# Interface variants of a nanobody modelled against a DUF1902 protein

The target was a DUF1902 domain-containing protein from Oxalobacteraceae.

Target sequence: MNVSDIELRAWTQIALTSHITPRVRSISIDTDMPSNNMLFRVYSDGALHESALEALNCAVTEIQAGLGCNVKEEYIDLPEPEPMSYLRLVVYARCEDAWVNRDA

Starting nanobody, numbered sequentially along the chain: ELQLVESGGGLVQAGGSLTVSCAASGRTISTYVLGWSRQAPGKERELVAVITDSGNTFYADTVKGRFTISRDNAKNTLYLQMNSLKPEDTAMYYCAAREARNFKYDYWGQGTQVTVSG

All structures and effects described here were predicted by computation, and none was measured experimentally.

(1) The first variant, p.Ala100Glu/p.Tyr105Lys, altered the binder's CDR3 loop, where Ala100 shared a backbone-to-backbone hydrogen bond with target Arg88 and Tyr105 grazed target Asp32. Predicted binding was weaker than for the starting design, which remained the current lead. No reliable binding geometry emerged, and the effects of the two new charges could not be separated.

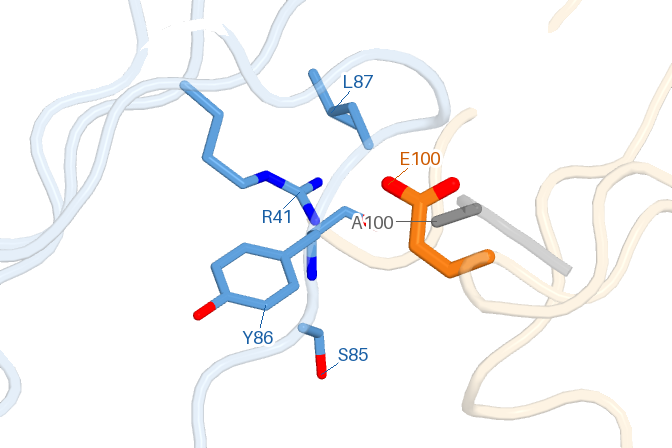
The p.Ala100Glu edit is overlaid on the earlier pose near target Arg41, Ser85, Tyr86 and Leu87, with the old side chain gray, the new one orange and target residues blue. In every panel, a dashed line is a polar contact in that particular model; the text counts only contacts that most of the models share.

(2) In p.Arg101Gln, a neutral amide replaced a CDR3 arginine that lightly touched the target loop at Tyr86, Leu87 and Arg88. This weakened predicted binding and was not retained. The nanobody could not be placed with confidence, a loss that the arginine's marginal contacts did not explain.

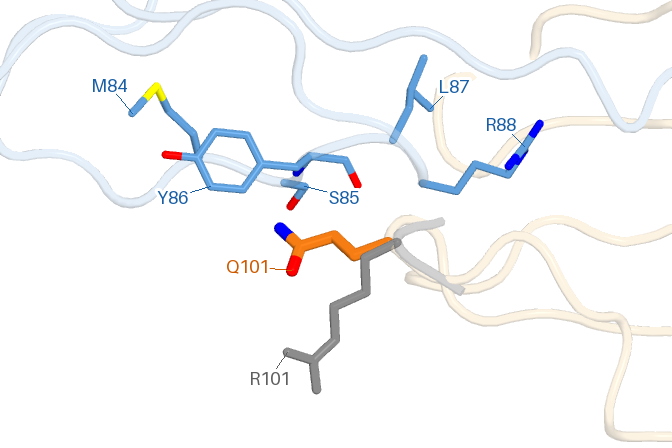
The p.Arg101Gln edit is overlaid on the earlier pose beside target Met84 to Arg88.

(3) The variant p.Asn56Asp/p.Arg101Phe paired an aromatic ring at the same peripheral position with an edit in CDR2, where binder Asn56 lay against target Lys72 and Glu74 and hydrogen-bonded to the latter. Binding was predicted to be weaker, and the current lead stood. The complex was poorly defined; aspartate may have been repelled by Glu74, although losing Arg101 had already proved costly alone.

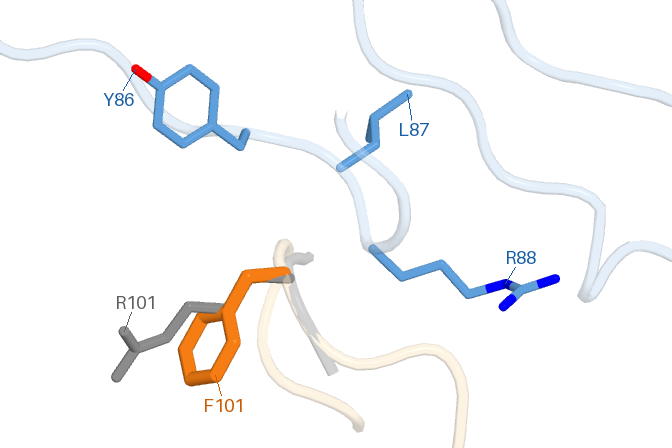
The p.Arg101Phe edit is superimposed on the earlier pose near target Tyr86, Leu87 and Arg88.

(4) In p.Arg101Gln/p.Phe103Asn, the glutamine edit beside the target loop was joined by replacement of CDR3 Phe103, which rested on target Arg88. Predicted binding was much stronger, and this variant became the current lead. Gln101 still brushed the loop, Asn103 kept the Arg88 contact, and binder Asn56 gained contact with target Leu39. Comparison with variant 2 assigned the gain to Asn103, whose small polar amide probably suited the charged arginine better than a hydrophobic ring did.

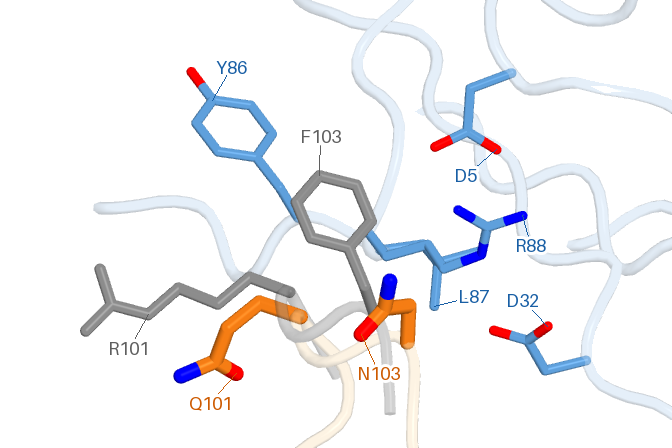
The p.Arg101Gln/p.Phe103Asn edits are shown with target Asp5, Asp32 and Tyr86 to Arg88.

(5) Two tyrosines entered with p.Phe58Tyr/p.Asn103Tyr. In CDR2, Phe58 had nestled among target Met33, Pro34, Asn37, Leu39 and Lys72, while binder Asn103 met target Arg88. Much weaker predicted binding left the current lead unchanged. No dependable arrangement was found, possibly because a hydroxyl fitted poorly in the largely nonpolar surroundings of position 58, or because a ring had returned to position 103.

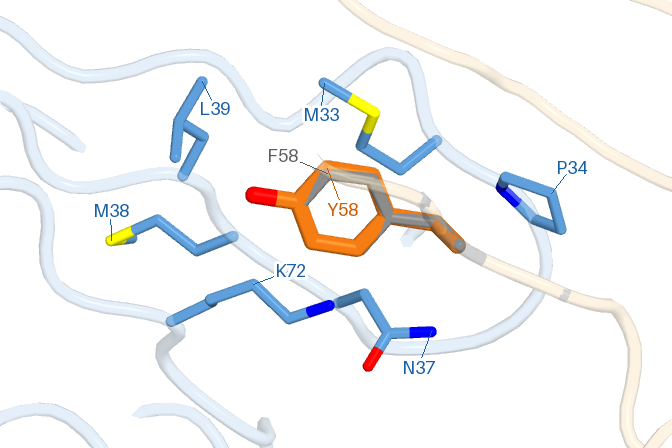
The p.Phe58Tyr edit is overlaid on the earlier pose among target Met33, Pro34, Asn37, Leu39 and Lys72.

(6) The variant p.Thr52Ile/p.Tyr105His changed CDR2 Thr52, which contacted Leu39 on a target strand, and CDR3 Tyr105, which only just reached target Asp32. Predicted binding became far weaker, and neither edit was kept. The binder's placement was uncertain. Isoleucine would ordinarily suit a neighbouring leucine, so its extra bulk or the accompanying histidine may have been responsible.

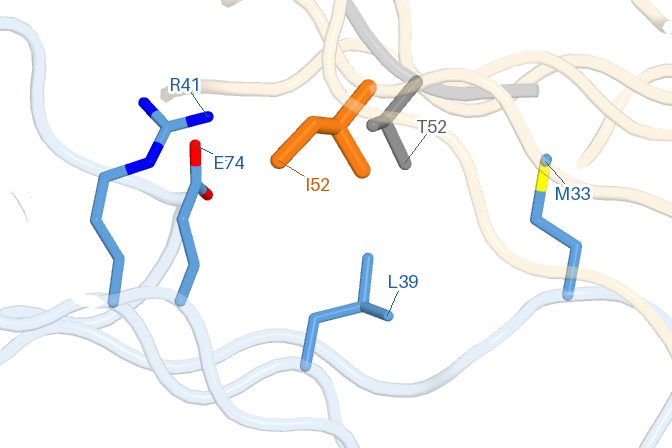
The p.Thr52Ile edit is shown with target Met33, Leu39, Arg41 and Glu74.

(7) With p.Val50Gly/p.Phe58Leu, two CDR2 residues became smaller. Both had covered target Met33 and Pro34, with Phe58 extending to Asn37, Leu39 and Lys72. The variant was predicted to bind much more weakly and was set aside. It gave no convincing complex, plausibly because removing one side chain and shrinking the other left this hydrophobic patch poorly covered.

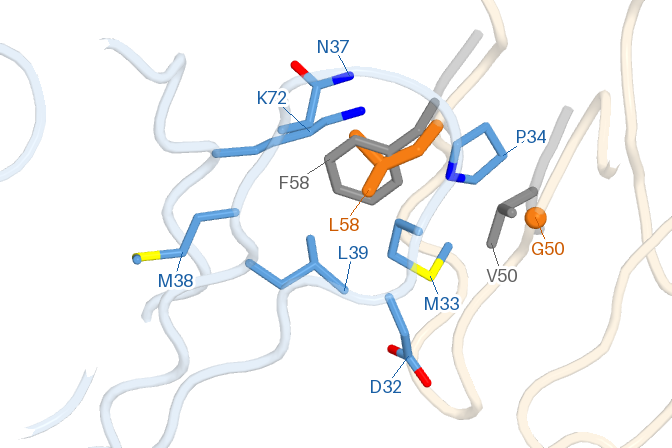
The p.Val50Gly/p.Phe58Leu edits appear beside target Met33, Pro34, Asn37, Leu39 and Lys72.

(8) The edits p.Phe58His/p.Asn102Asp replaced the ring on that same patch and a CDR3 asparagine in glancing contact with target Asp32 and Arg88. Predicted binding was far weaker than for the current lead, which was retained. New contacts could not be assigned reliably. Histidine may have been too polar for the patch, and the added carboxylate may have been unfavourable near Asp32.

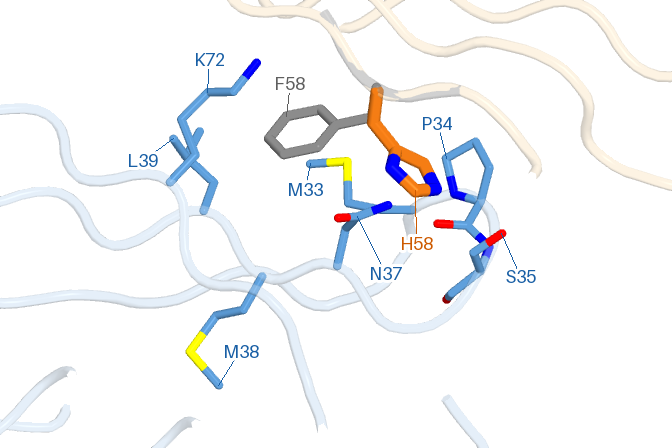
The p.Phe58His edit is superimposed on the earlier pose near target Met33, Pro34, Asn37, Leu39 and Lys72.

(9) The single edit p.Asn103Leu exchanged the binder amide lying against target Arg88 for a hydrocarbon of similar size. It greatly weakened predicted binding, so Asn103 stayed. Although no trustworthy structure resulted, the comparison suggested that polarity mattered at this position, beyond simply being smaller than phenylalanine.

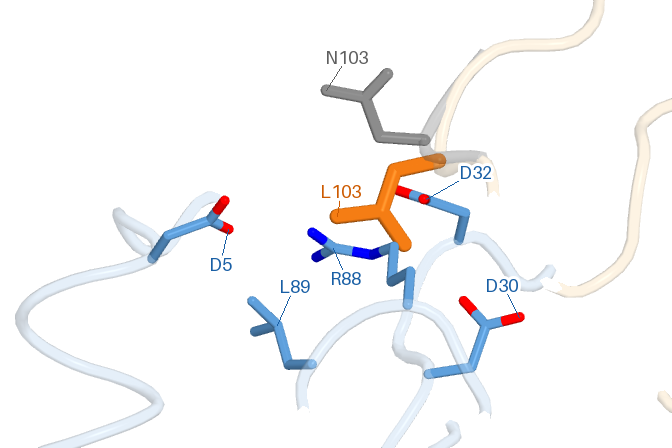
The p.Asn103Leu edit is overlaid on the earlier pose near target Asp5, Asp30, Asp32 and Arg88.

(10) In p.Thr57Ala/p.Gln101Lys, the edited residues were CDR2 Thr57, whose backbone hydrogen-bonded to target Lys72, and CDR3 Gln101, which skimmed target Tyr86 to Arg88. Predicted binding was essentially unchanged, and the current lead was kept. Ala57 only grazed Lys72, Lys101 only grazed Arg88, and binder Asn56 lost its contact with target Leu39. The lost interactions therefore seemed minor, unless the edits had offset each other.

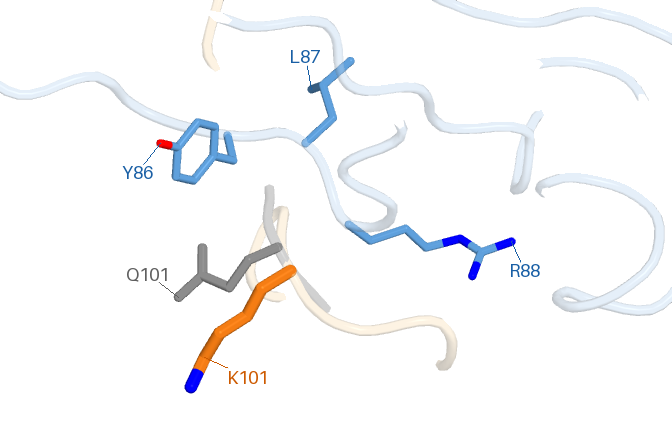
The p.Gln101Lys edit is shown beside target Tyr86, Leu87 and Arg88.

(11) The edit p.Ser54Pro replaced a CDR2 serine that hydrogen-bonded to Arg41 and Glu74 on the target's strands. The result was much weaker predicted binding, and serine was retained. The binding mode was unresolved. Proline lacks both a hydroxyl and a backbone amide hydrogen, so it probably disrupted these bonds and may also have distorted the loop.

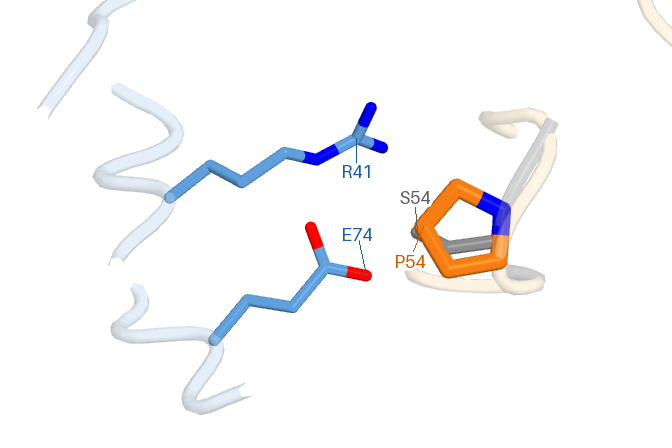
The p.Ser54Pro edit is overlaid on the earlier pose with target Arg41 and Glu74.

(12) The variant p.Asn56Gln/p.Asn103Asp lengthened binder Asn56, which touched target Leu39 and Lys72 and hydrogen-bonded to Glu74, and placed a negative charge on the residue facing target Arg88. Binding was predicted to be stronger, and both edits passed into the current lead. Gln56 kept only the Lys72 contact, while Asp103 still lay against Arg88. Charge attraction was a plausible explanation, but no salt bridge was modelled there and neither edit was tested alone.

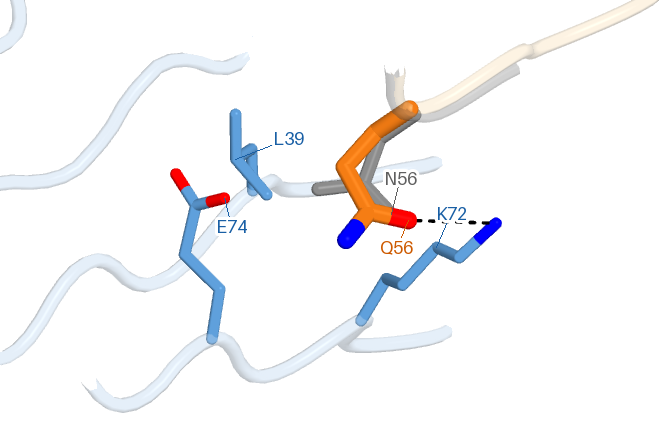
The p.Asn56Gln edit is shown with target Leu39, Lys72 and Glu74.

(13) In p.Thr57Glu/p.Arg98His, one edit fell on binder Thr57, by then only lightly touching target Lys72. The other fell on CDR3 Arg98, which formed a salt bridge with target Asp30 and a hydrogen bond to the backbone of Asp32. Predicted binding weakened sharply, and the pair was dropped. No clear orientation emerged; histidine, shorter and mostly neutral, probably could not replace the arginine, though Glu57 may have contributed.

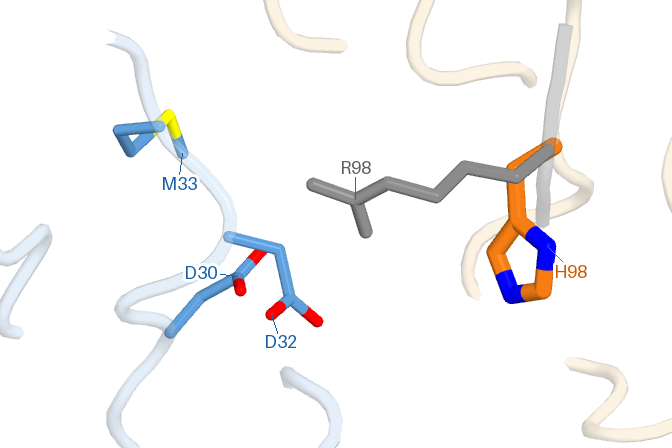
The p.Arg98His edit is superimposed on the earlier pose near target Asp30, Asp32 and Met33.

(14) The CDR3 pair p.Gln101Lys/p.Asp103Phe altered the glutamine bordering target Tyr86 to Arg88 and exchanged the aspartate against Arg88 for the original phenylalanine. The current lead held, as predicted binding was far weaker. The complex could not be modelled confidently. Because Lys101 had been tolerated in variant 10, loss of the small polar residue at position 103 was the likelier cause.

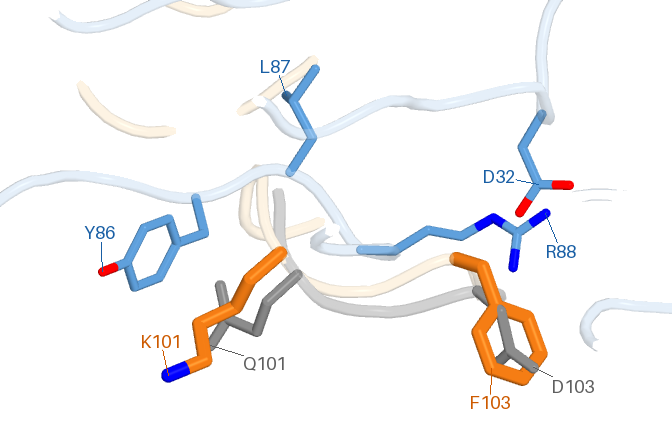
The p.Gln101Lys/p.Asp103Phe edits appear with target Asp32, Tyr86, Leu87 and Arg88.

(15) The edit p.Ala100Leu enlarged the CDR3 residue whose main chain hydrogen-bonded to that of target Arg88. It strengthened predicted binding and was carried into the current lead. Leu100 preserved the bond and added packing against target Ser85. The longer nonpolar side chain apparently reached a surface that alanine had left uncovered.

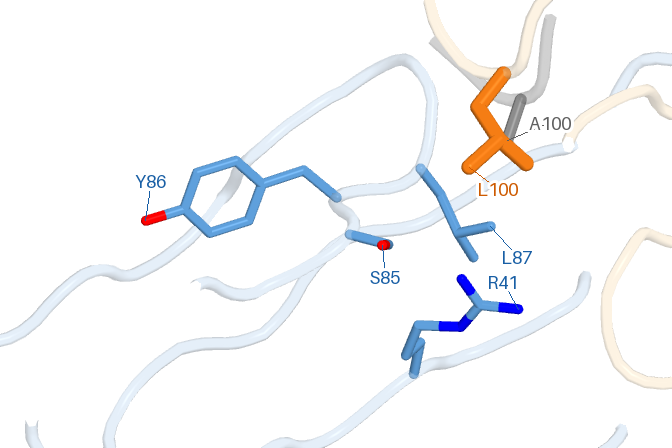
The p.Ala100Leu edit is shown with target Arg41, Ser85, Tyr86 and Leu87.

(16) The variant p.Ser54Val/p.Gln56Glu changed binder Ser54, hydrogen-bonded to target Arg41 and Glu74, and binder Gln56, which now rested on Glu74. Predicted binding was much weaker, and neither edit was adopted. Val54 scarcely reached the serine's former partners, while Glu56 contacted target Lys72 and Glu74, forming a salt bridge with the lysine. The lost hydrogen bonds and the closeness of the two glutamates probably outweighed that bridge.

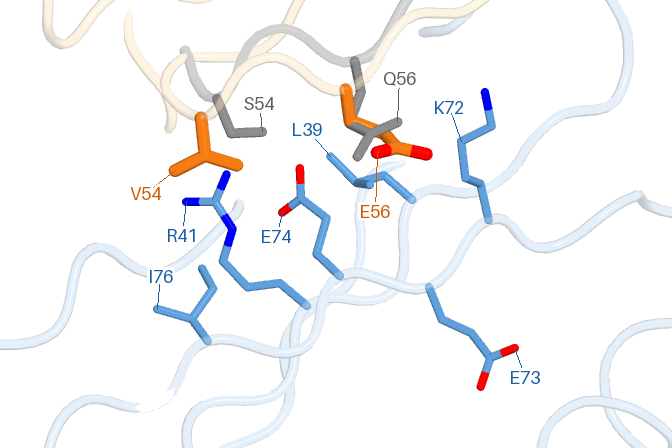
The p.Ser54Val/p.Gln56Glu edits are shown near target Leu39, Arg41, Lys72 and Glu74.

(17) With p.Arg98Ser, the binder arginine engaging target Asp30 and the Asp32 backbone was replaced on its own. Far weaker predicted binding followed, and Arg98 was kept. No well-defined complex remained, consistent with a short, neutral serine being unable to reach this acidic site or balance its charge.

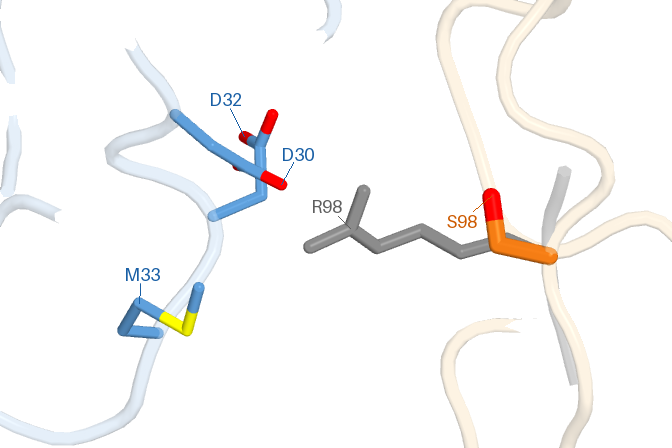
The p.Arg98Ser edit is overlaid on the earlier pose beside target Asp30, Asp32 and Met33.

(18) In p.Phe58Asp/p.Asp103Trp, a carboxylate replaced the binder ring on the target patch around Met33, Pro34 and Leu39, and an indole replaced the aspartate against target Arg88. Binding was predicted to be much weaker, leaving the current lead in place. The geometry was unreliable, and either edit could have been harmful, one by charging a nonpolar contact and the other by crowding a polar one.

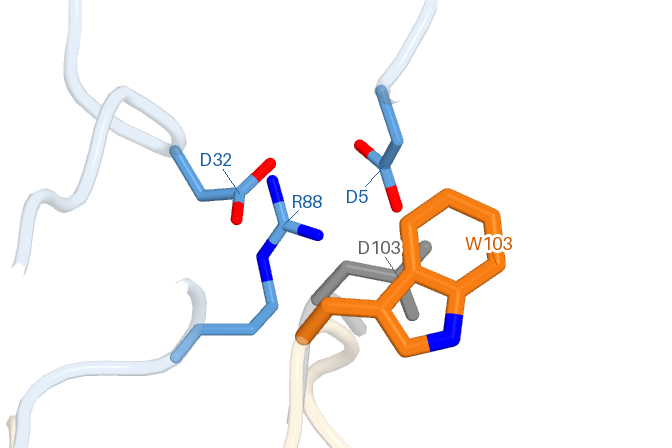
The p.Asp103Trp edit is superimposed on the earlier pose near target Asp5, Asp32 and Arg88.

The best design overall was variant 15, which differed from the start by p.Asn56Gln/p.Ala100Leu/p.Arg101Gln/p.Phe103Asp. Its interface was modelled with confidence, and its predicted binding was much stronger than that of the starting nanobody.

Final sequence: ELQLVESGGGLVQAGGSLTVSCAASGRTISTYVLGWSRQAPGKERELVAVITDSGQTFYADTVKGRFTISRDNAKNTLYLQMNSLKPEDTAMYYCAARELQNDKYDYWGQGTQVTVSG

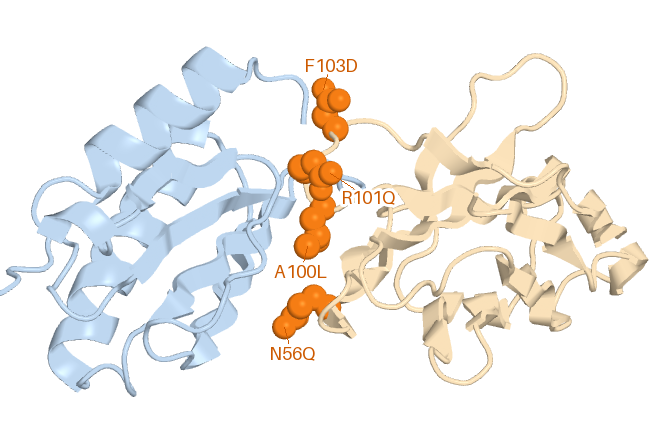
The whole final complex is shown with the target pale blue, the binder pale orange and the side chains that differ from the start as orange spheres.

Taken together, the predictions favoured a binder that covered target Met33, Pro34 and Leu39 with Phe58, supported by Val50, Thr52 and framework Leu47. Around this patch they favoured a long, positive Arg98 against target Asp30 and a small, hydrogen-bonding Ser54 against target Arg41 and Glu74. Binder Asp53 paired with target Arg41 and framework Asp61 hydrogen-bonded to target Ser35, although neither was varied. Along the target loop bearing Ser85 and Arg88, the preferred binder residues were leucine at position 100, with its backbone hydrogen bond intact, and a small polar asparagine or aspartate at position 103. Neutral amides suited binder position 56, while positions 57 and 101 tolerated some change, depending on context.

The clearest changes to avoid in the binder were serine in place of Arg98, proline at position 54 and leucine at position 103. On the less direct evidence of paired edits, the predictions also disfavoured replacing Phe58, placing an acid at position 56 near target Glu74, or returning an aromatic ring to position 103.